Designing a minibinder for a bacterial L,D-transpeptidase domain

The target, a bacterial L,D-TPase catalytic domain-containing protein: MLFVSIEEQKMYRIESKKITHIYDISTSKYGVGNKKNSNKTPLGLHIIKEKHGDNVPINGRMVGRVFYGHIAKIYSDSTISKTDDITSRILWLEGLEHGVNKGENIDSYERYIYIHGTSEEGRIGIPSSHGCVRMKNKDVIDLYKEVSIGTFVLIL

The starting minibinder, 64 residues long: MEKILRILTKFQRKNGGFFNIDDDDDDEDEFKEKFIEFAKENGLEDPEDVEDAWEILKIIIKLR

In silico complex, binder last:
Amino acid sequence: MLFVSIEEQKMYRIESKKITHIYDISTSKYGVGNKKNSNKTPLGLHIIKEKHGDNVPINGRMVGRVFYGHIAKIYSDSTISKTDDITSRILWLEGLEHGVNKGENIDSYERYIYIHGTSEEGRIGIPSSHGCVRMKNKDVIDLYKEVSIGTFVLIL
Amino acid sequence: MEKILRILTKFQRKNGGFFNIDDDDDDEDEFKEKFIEFAKENGLEDPEDVEDAWEILKIIIKLR
Repeated sequence: MLFVSIEEQKMYRIESKKITHIYDISTSKYGVGNKKNSNKTPLGLHIIKEKHGDNVPINGRMVGRVFYGHIAKIYSDSTISKTDDITSRILWLEGLEHGVNKGENIDSYERYIYIHGTSEEGRIGIPSSHGCVRMKNKDVIDLYKEVSIGTFVLIL
Repeated sequence: MEKILRILTKFQRKNGGFFNIDDDDDDEDEFKEKFIEFAKENGLEDPEDVEDAWEILKIIIKLR
């Protein structure tokens, strides 16, 4: 399973009751929330519903979950990118808690809440997204190899 | 695993939202007893599943 700590801006991979990996991540700069159009990161129990980017090269930019050949510029400093690029891999989340992160106007899947690579690698570790969970491109590629559809993701 | 995690999230919400940080061993034992009772009430009765759920809960509490 994956555990996302909002406070620590870290994601933990937990297998056989042990932490096997720790990733630096970024969640929303607007805080936590489940409402559609809030730009906030939803809390609670989720699953990986879909995986996208199987053959995308590192830093490959995706639009609508599709790679068209563009390799994004990666910012290692505090630069804020104008395009908010989604890069390398997408893990698309589905909420499992009706009335919290599943249902009309509060649905993490319908809100397009991802775990994904970013061009803003220099900002990883601080809240800097618009709702998604951002990762460094090398880290999301590593994670993508180890997780399957139906892997649990707890965001607290 | 799904049943375990759903019980953990229900227990968390019943106790006033997110987990409280607790580093006292005596409070841990009392907290474990409350968790075990809650798990049984919510249909998690297999002792191995209850112990697995408790170990995951302890990890999550420490990571907060």

The target's site is built mostly from strands, which present the hydrophobic side chains of Met1, Phe3, Ile14, Ile19, Leu45, Phe152, Leu154 and Leu156. Its Ser5, Glu8, Tyr12, Lys17 and Glu97 offer polar groups. The binder's first helix lies against target Phe152, Leu45 and Leu96, while its third helix covers the region around target Phe3, Lys17 and Ile19.

All structures and binding effects here are computed rather than measured, so they may be mistaken. Each trial mutates the best design so far, called the template, and is compared with it.

Q: What happens on mutating phenylalanine 18 to histidine and arginine 64 to alanine?

A: The design ranks about the same, and the template stays. Both binder residues lie in loops. Phe18 rests on target Leu156, a contact that histidine gives up as binder Gln12 takes it over. Position 64 only grazes the target with either side chain.

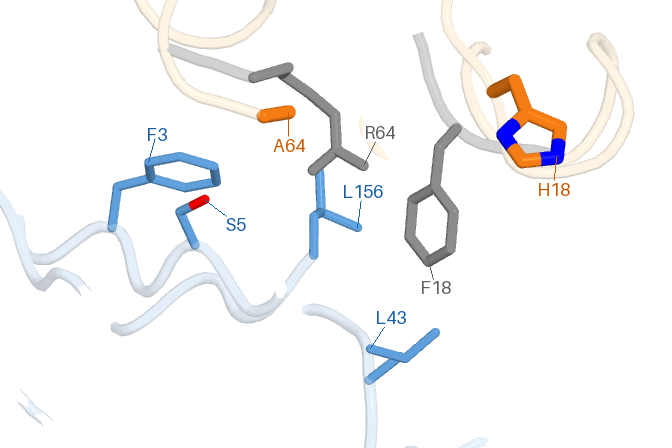
Arginine 64 to alanine and phenylalanine 18 to histidine, with old side chains gray, new ones orange, and target Phe3, Ser5, Leu43 and Leu156 blue. These views use one predicted model apiece and draw its polar contacts as dashes; the text follows the consensus of the predictions, so the two can differ.

Q: How do glutamate 2 to arginine and glutamate 55 to tyrosine fare?

A: They give a predicted loss. Binder Arg2 reaches target Leu96, and Tyr55 hydrogen-bonds to the backbone of target Lys17 and Ile19. However, the binder shifts, and its Arg6 loses both its packing and its hydrogen bond with target Leu96. New contacts may not repay the ones they displace.

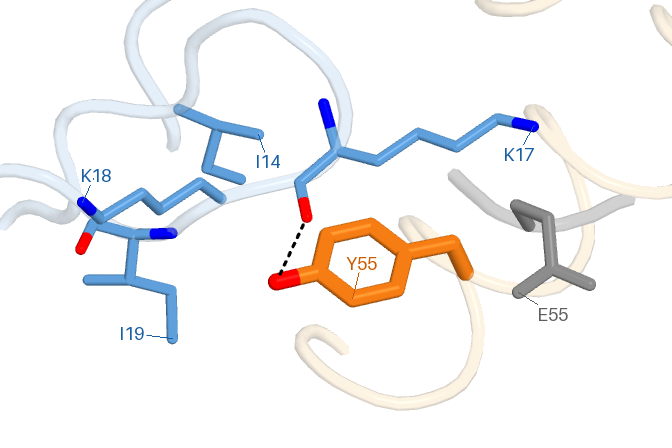
Glutamate 55 to tyrosine, beside target Ile14, Lys17, Lys18 and Ile19.

Q: What about methionine 1 to isoleucine with isoleucine 60 to valine?

A: This is a poorer predicted binder. Binder position 1 stays on target Phe152, and the smaller Val60 keeps target Phe3 while adding Leu154. Binder Phe18 leaves target Leu156, but the contacts do not clearly explain the drop.

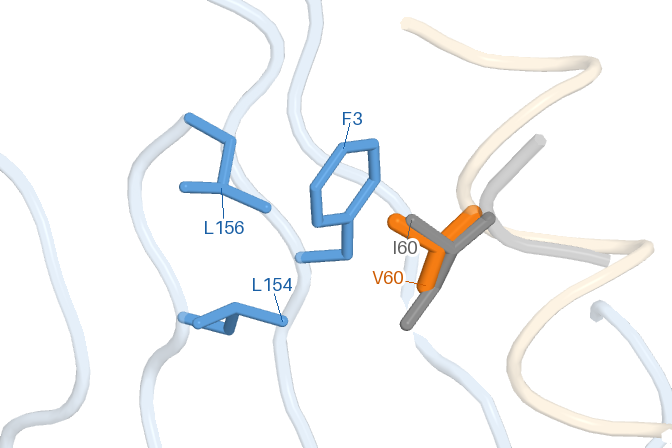
Isoleucine 60 to valine, with target Phe3, Leu154 and Leu156.

Q: What follows from threonine 9 to leucine and leucine 63 to histidine?

A: A large predicted gain follows, and this design becomes the template. In the first helix, Thr9 hardly reaches the target, whereas leucine settles against target Leu45, Leu154 and Leu156, plausibly burying a greasy patch. In the third helix, His63 gives up leucine's contacts with target Phe3 and Ile19, but stays against target Tyr12 and hydrogen-bonds to it. Its backbone also bonds to target Ser5. Either mutation, or both, could be responsible.

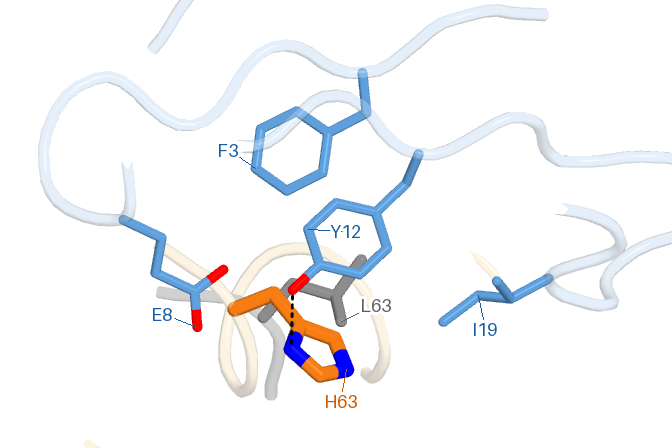
Leucine 63 to histidine, among target Phe3, Glu8, Tyr12 and Ile19.

Q: Where do leucine 9 to phenylalanine and arginine 13 to serine leave the design?

A: It ranks lower. The ring at binder position 9 leaves target Leu45 and extends to Gly44, Glu97 and Val100. Serine loses the salt bridge from binder Arg13 to target Glu97, although binder Arg6 forms one instead. The cost could lie in the ring's fit or in the missing arginine.

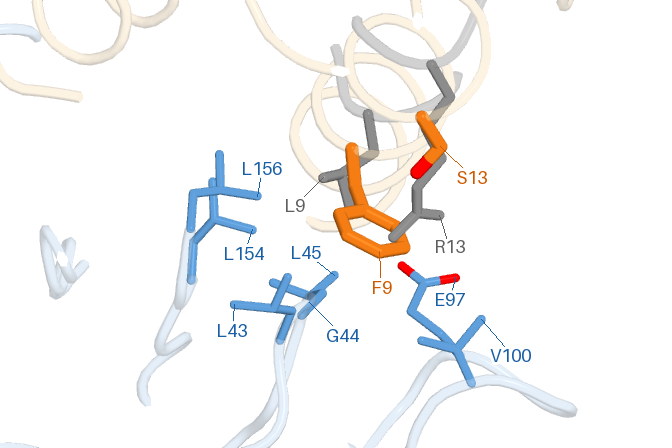
Leucine 9 to phenylalanine and arginine 13 to serine, near target Gly44, Leu45, Glu97 and Val100.

Q: What is the effect of leucine 9 to isoleucine with glutamate 55 to lysine?

A: The pair is predicted to be tolerated, leaving the template in place. Binder Ile9 still meets target Leu45 and Leu154, suggesting that a similar aliphatic shape serves. Binder position 55 lies against target Lys17 with either charge, so its charge seems to matter little.

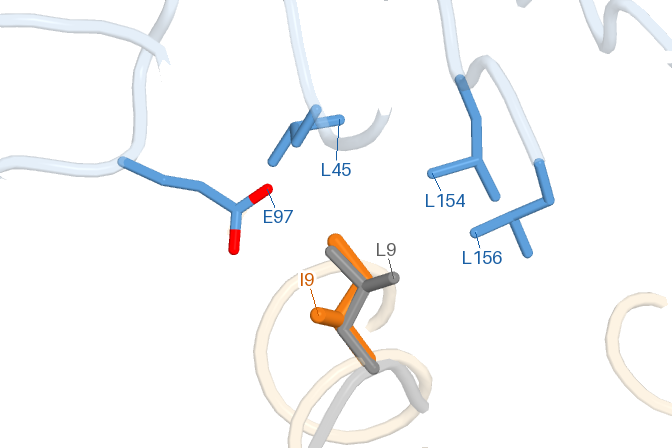
Leucine 9 to isoleucine, with target Leu45, Glu97, Leu154 and Leu156.

Q: And aspartate 27 to glutamate with arginine 64 to alanine?

A: The prediction is essentially unchanged, and neither is kept. Position 27, in the binder's second helix, has no lasting target contact. Arg64 leans on target Leu156 in this template, but that contact appears dispensable.

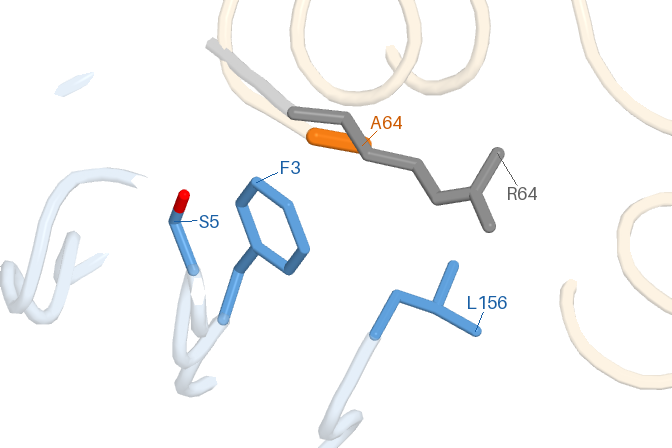
Arginine 64 to alanine, near target Phe3, Ser5 and Leu156.

Q: What comes of glutamate 33 to lysine and histidine 63 to leucine?

A: Together they are predicted to be damaging. Binder Leu63 recovers target Phe3 and Ile19 and keeps the backbone bond to target Ser5, but its side chain cannot hydrogen-bond to target Tyr12. Since binder position 33 is off the interface, losing histidine is the likelier cause, though the charge reversal could contribute.

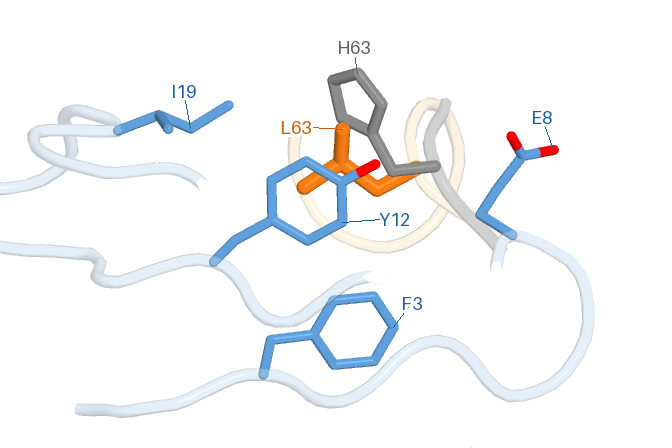
Histidine 63 to leucine, among target Phe3, Glu8, Tyr12 and Ile19.

Q: How does the design respond to leucine 9 to tyrosine and aspartate 52 to glycine?

A: It shows a large predicted loss. Binder Tyr9 trades target Leu45 for Gly44 and Glu97, and binder Arg13 loses its salt bridge to that glutamate. Gly52 removes the salt bridge to target Lys17, and glycine's flexibility may also weaken the third helix.

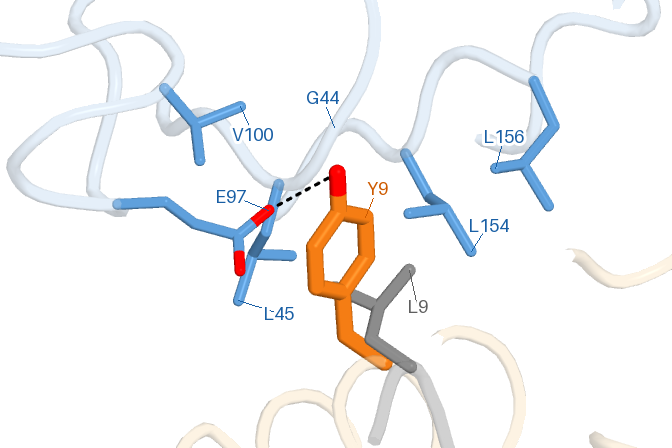
Leucine 9 to tyrosine, near target Gly44, Leu45, Glu97, Leu154 and Leu156.

Q: What do arginine 6 to phenylalanine and lysine 62 to tyrosine do?

A: They make a poorer predicted binder. Binder Phe6 touches target Leu45 and Leu96, but cannot donate arginine's hydrogen bond to the Leu96 backbone. Binder position 62 has little contact before or after, so that lost bond is a plausible explanation.

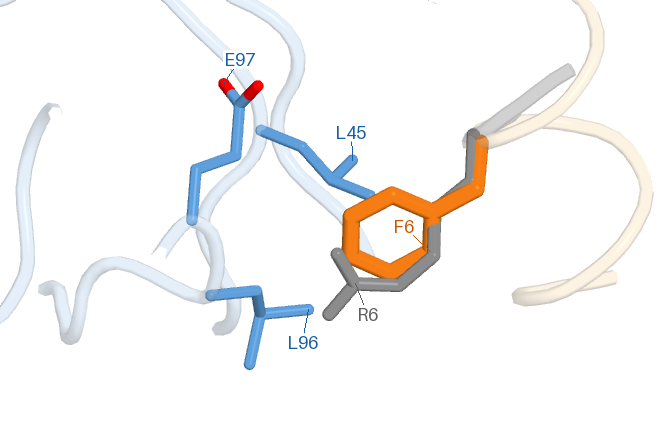
Arginine 6 to phenylalanine, beside target Leu45, Leu96 and Glu97.

Q: How does isoleucine 59 to tyrosine fare alongside isoleucine 60 to methionine?

A: The pair ranks lower. Binder Tyr59 keeps target Ile14 and Ile19, adds Lys17 and Lys18, and hydrogen-bonds to the Lys17 backbone. Binder Met60 keeps the same partners, while Arg64 leaves target Leu156. The contacts offer no clear reason; the larger side chains may fit less comfortably.

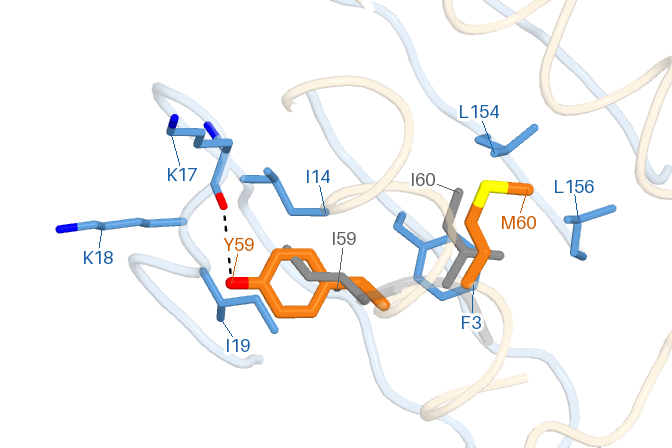
Isoleucine 59 to tyrosine and isoleucine 60 to methionine, with target Phe3, Ile14, Lys17, Ile19 and Leu154.

Q: What about glutamine 12 to tyrosine with arginine 64 to alanine?

A: This is predicted to be advantageous, and both mutations enter the template. Binder Gln12 has no stable partner, but tyrosine there lies against target Leu156, which position 64 largely releases. Binder Leu9 also loses target Leu45. Because Ala64 appears in earlier neutral pairs, the ring covering a hydrophobic side chain is the likelier source of the gain, though it is not tested alone.

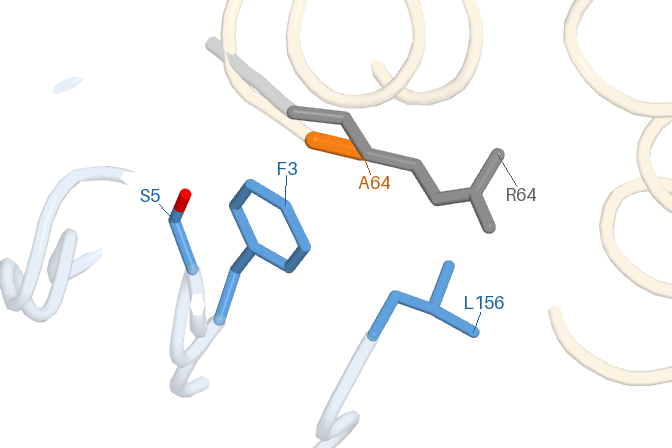
Arginine 64 to alanine, with target Phe3, Ser5 and Leu156.

Q: What happens with phenylalanine 18 to histidine and aspartate 27 to glutamate?

A: The ranking hardly moves, and the template stands. Neither binder position now engages the target, with the old side chain or the new.

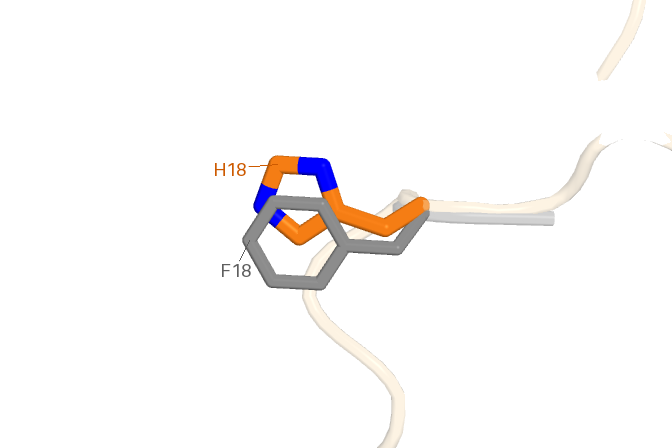
Phenylalanine 18 to histidine, with no target residue close enough to draw.

Q: How do lysine 40 to arginine and glutamate 48 to glutamine compare with the template?

A: They rank about level and are not adopted. Binder position 40, in the second helix, stays off the interface, and Gln48, in the third, merely brushes target Lys17.

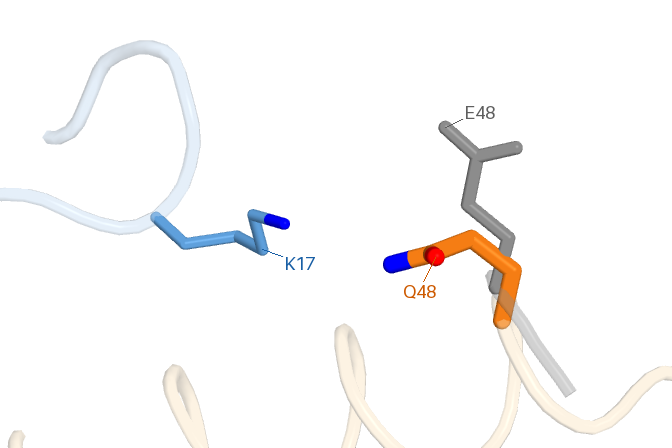
Glutamate 48 to glutamine, near target Lys17.

Q: What results from aspartate 22 to serine and glutamate 51 to aspartate?

A: There is no clear predicted change, so the template remains. Binder loop position 22 has no regular partner. Binder Asp51 gains a salt bridge to target Lys17, which may add little because binder Asp52 already pairs with that lysine.

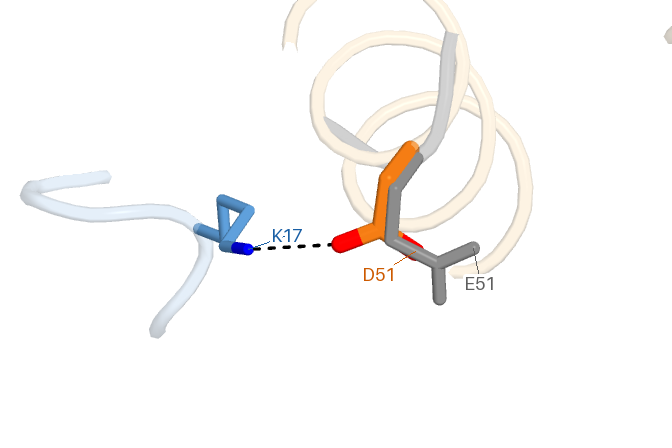
Glutamate 51 to aspartate, near target Lys17.

Q: And lysine 10 to methionine with lysine 40 to arginine?

A: These are predicted to be tolerated, but are not carried forward. Although binder position 10 adjoins Leu9, neighbors in a helix point in different directions, and neither it nor position 40 holds a target contact.

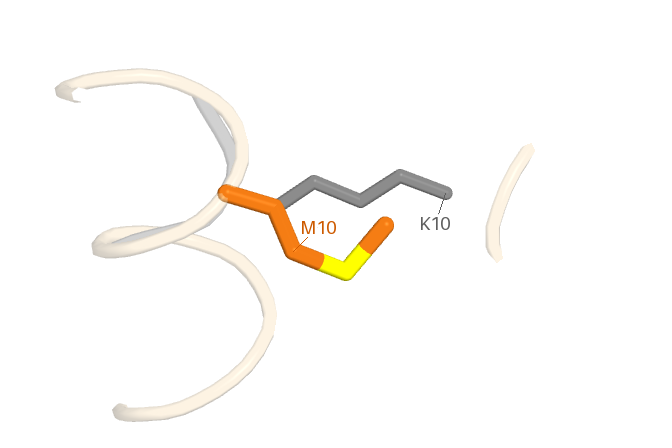
Lysine 10 to methionine, with no target residue near enough to show.

Q: What follows from leucine 9 to lysine and histidine 63 to glutamate?

A: The design ranks far lower. No reliable bound arrangement emerges, so the new contacts cannot be read. Judging from the template, lysine would bring a charge against target Leu154 and Leu156. Glutamate could repel target Glu8, to which binder His63 now hydrogen-bonds.

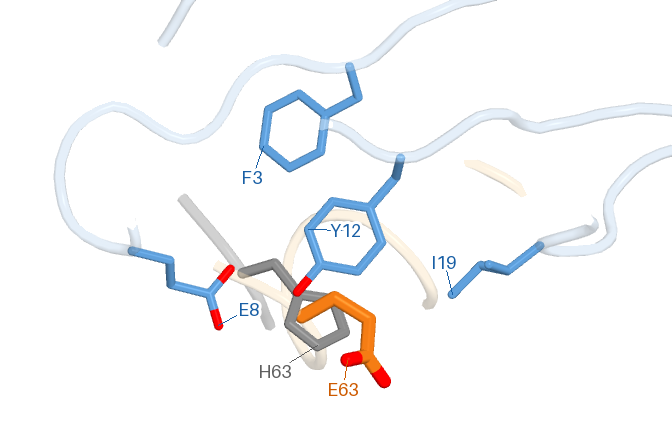
Histidine 63 to glutamate, with target Phe3, Glu8, Tyr12 and Ile19.

Q: What is the effect of leucine 9 to tyrosine with isoleucine 56 to valine?

A: The result is a much poorer predicted binder. Binder Tyr9 again extends to target Gly44 and Glu97, while position 56 exchanges target Met1 for Lys17. Every trial with an aromatic residue at position 9 loses ground, suggesting a poor fit, although each carries a second mutation.

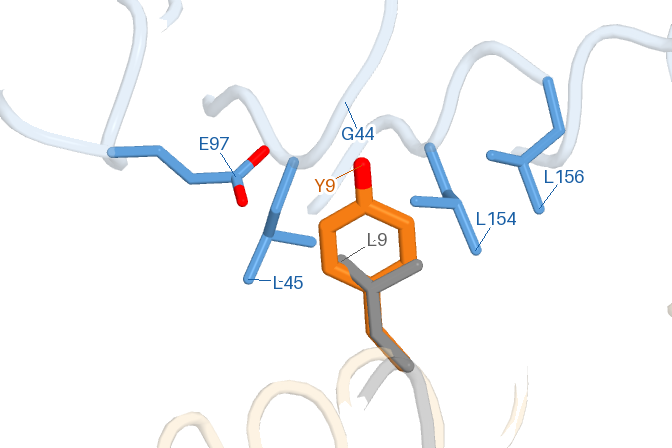
Leucine 9 to tyrosine, beside target Gly44, Leu45, Glu97, Leu154 and Leu156.

The best design overall ranks far higher than the start and has a confidently predicted interface. It carries threonine 9 to leucine, glutamine 12 to tyrosine, leucine 63 to histidine and arginine 64 to alanine.

Its sequence: MEKILRILLKFYRKNGGFFNIDDDDDDEDEFKEKFIEFAKENGLEDPEDVEDAWEILKIIIKHA

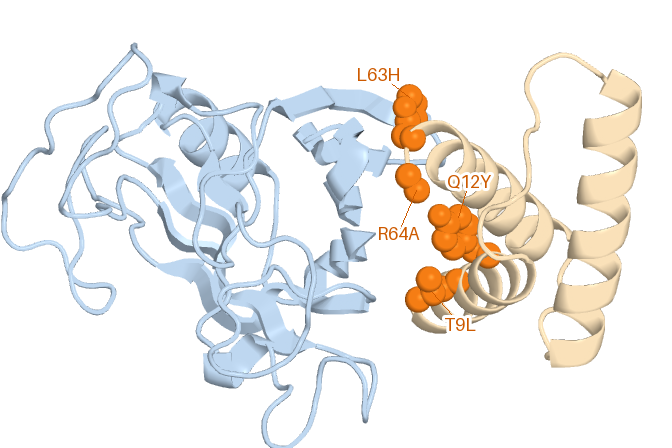
The final complex, with the target pale blue, the binder pale orange and side chains that differ from the start as orange spheres.

On the binder's first helix, the predictions favor a medium-sized aliphatic residue, leucine or isoleucine, at position 9 by target Leu154, and tyrosine at position 12 over target Leu156. Binder Met1, Glu2 and Leu5 cover target Phe152. The favored designs also keep binder Arg6 for the backbone of target Leu96, and binder Arg13 for target Glu97.

On the third helix, they favor histidine at position 63, hydrogen-bonding to target Glu8 and Tyr12 and, through its backbone, to Ser5. Isoleucines at binder positions 56, 59 and 60 cover the hydrophobic strands, and binder Asp52 pairs with target Lys17.

The choices to avoid, all inferred from paired mutations, include rings or lysine at binder position 9, leucine or glutamate at 63, extra bulk at 59 and 60, and removing the polar contacts of positions 6, 13 and 52. Mutations away from the interface mostly change little, and an added contact does not by itself mean stronger predicted binding.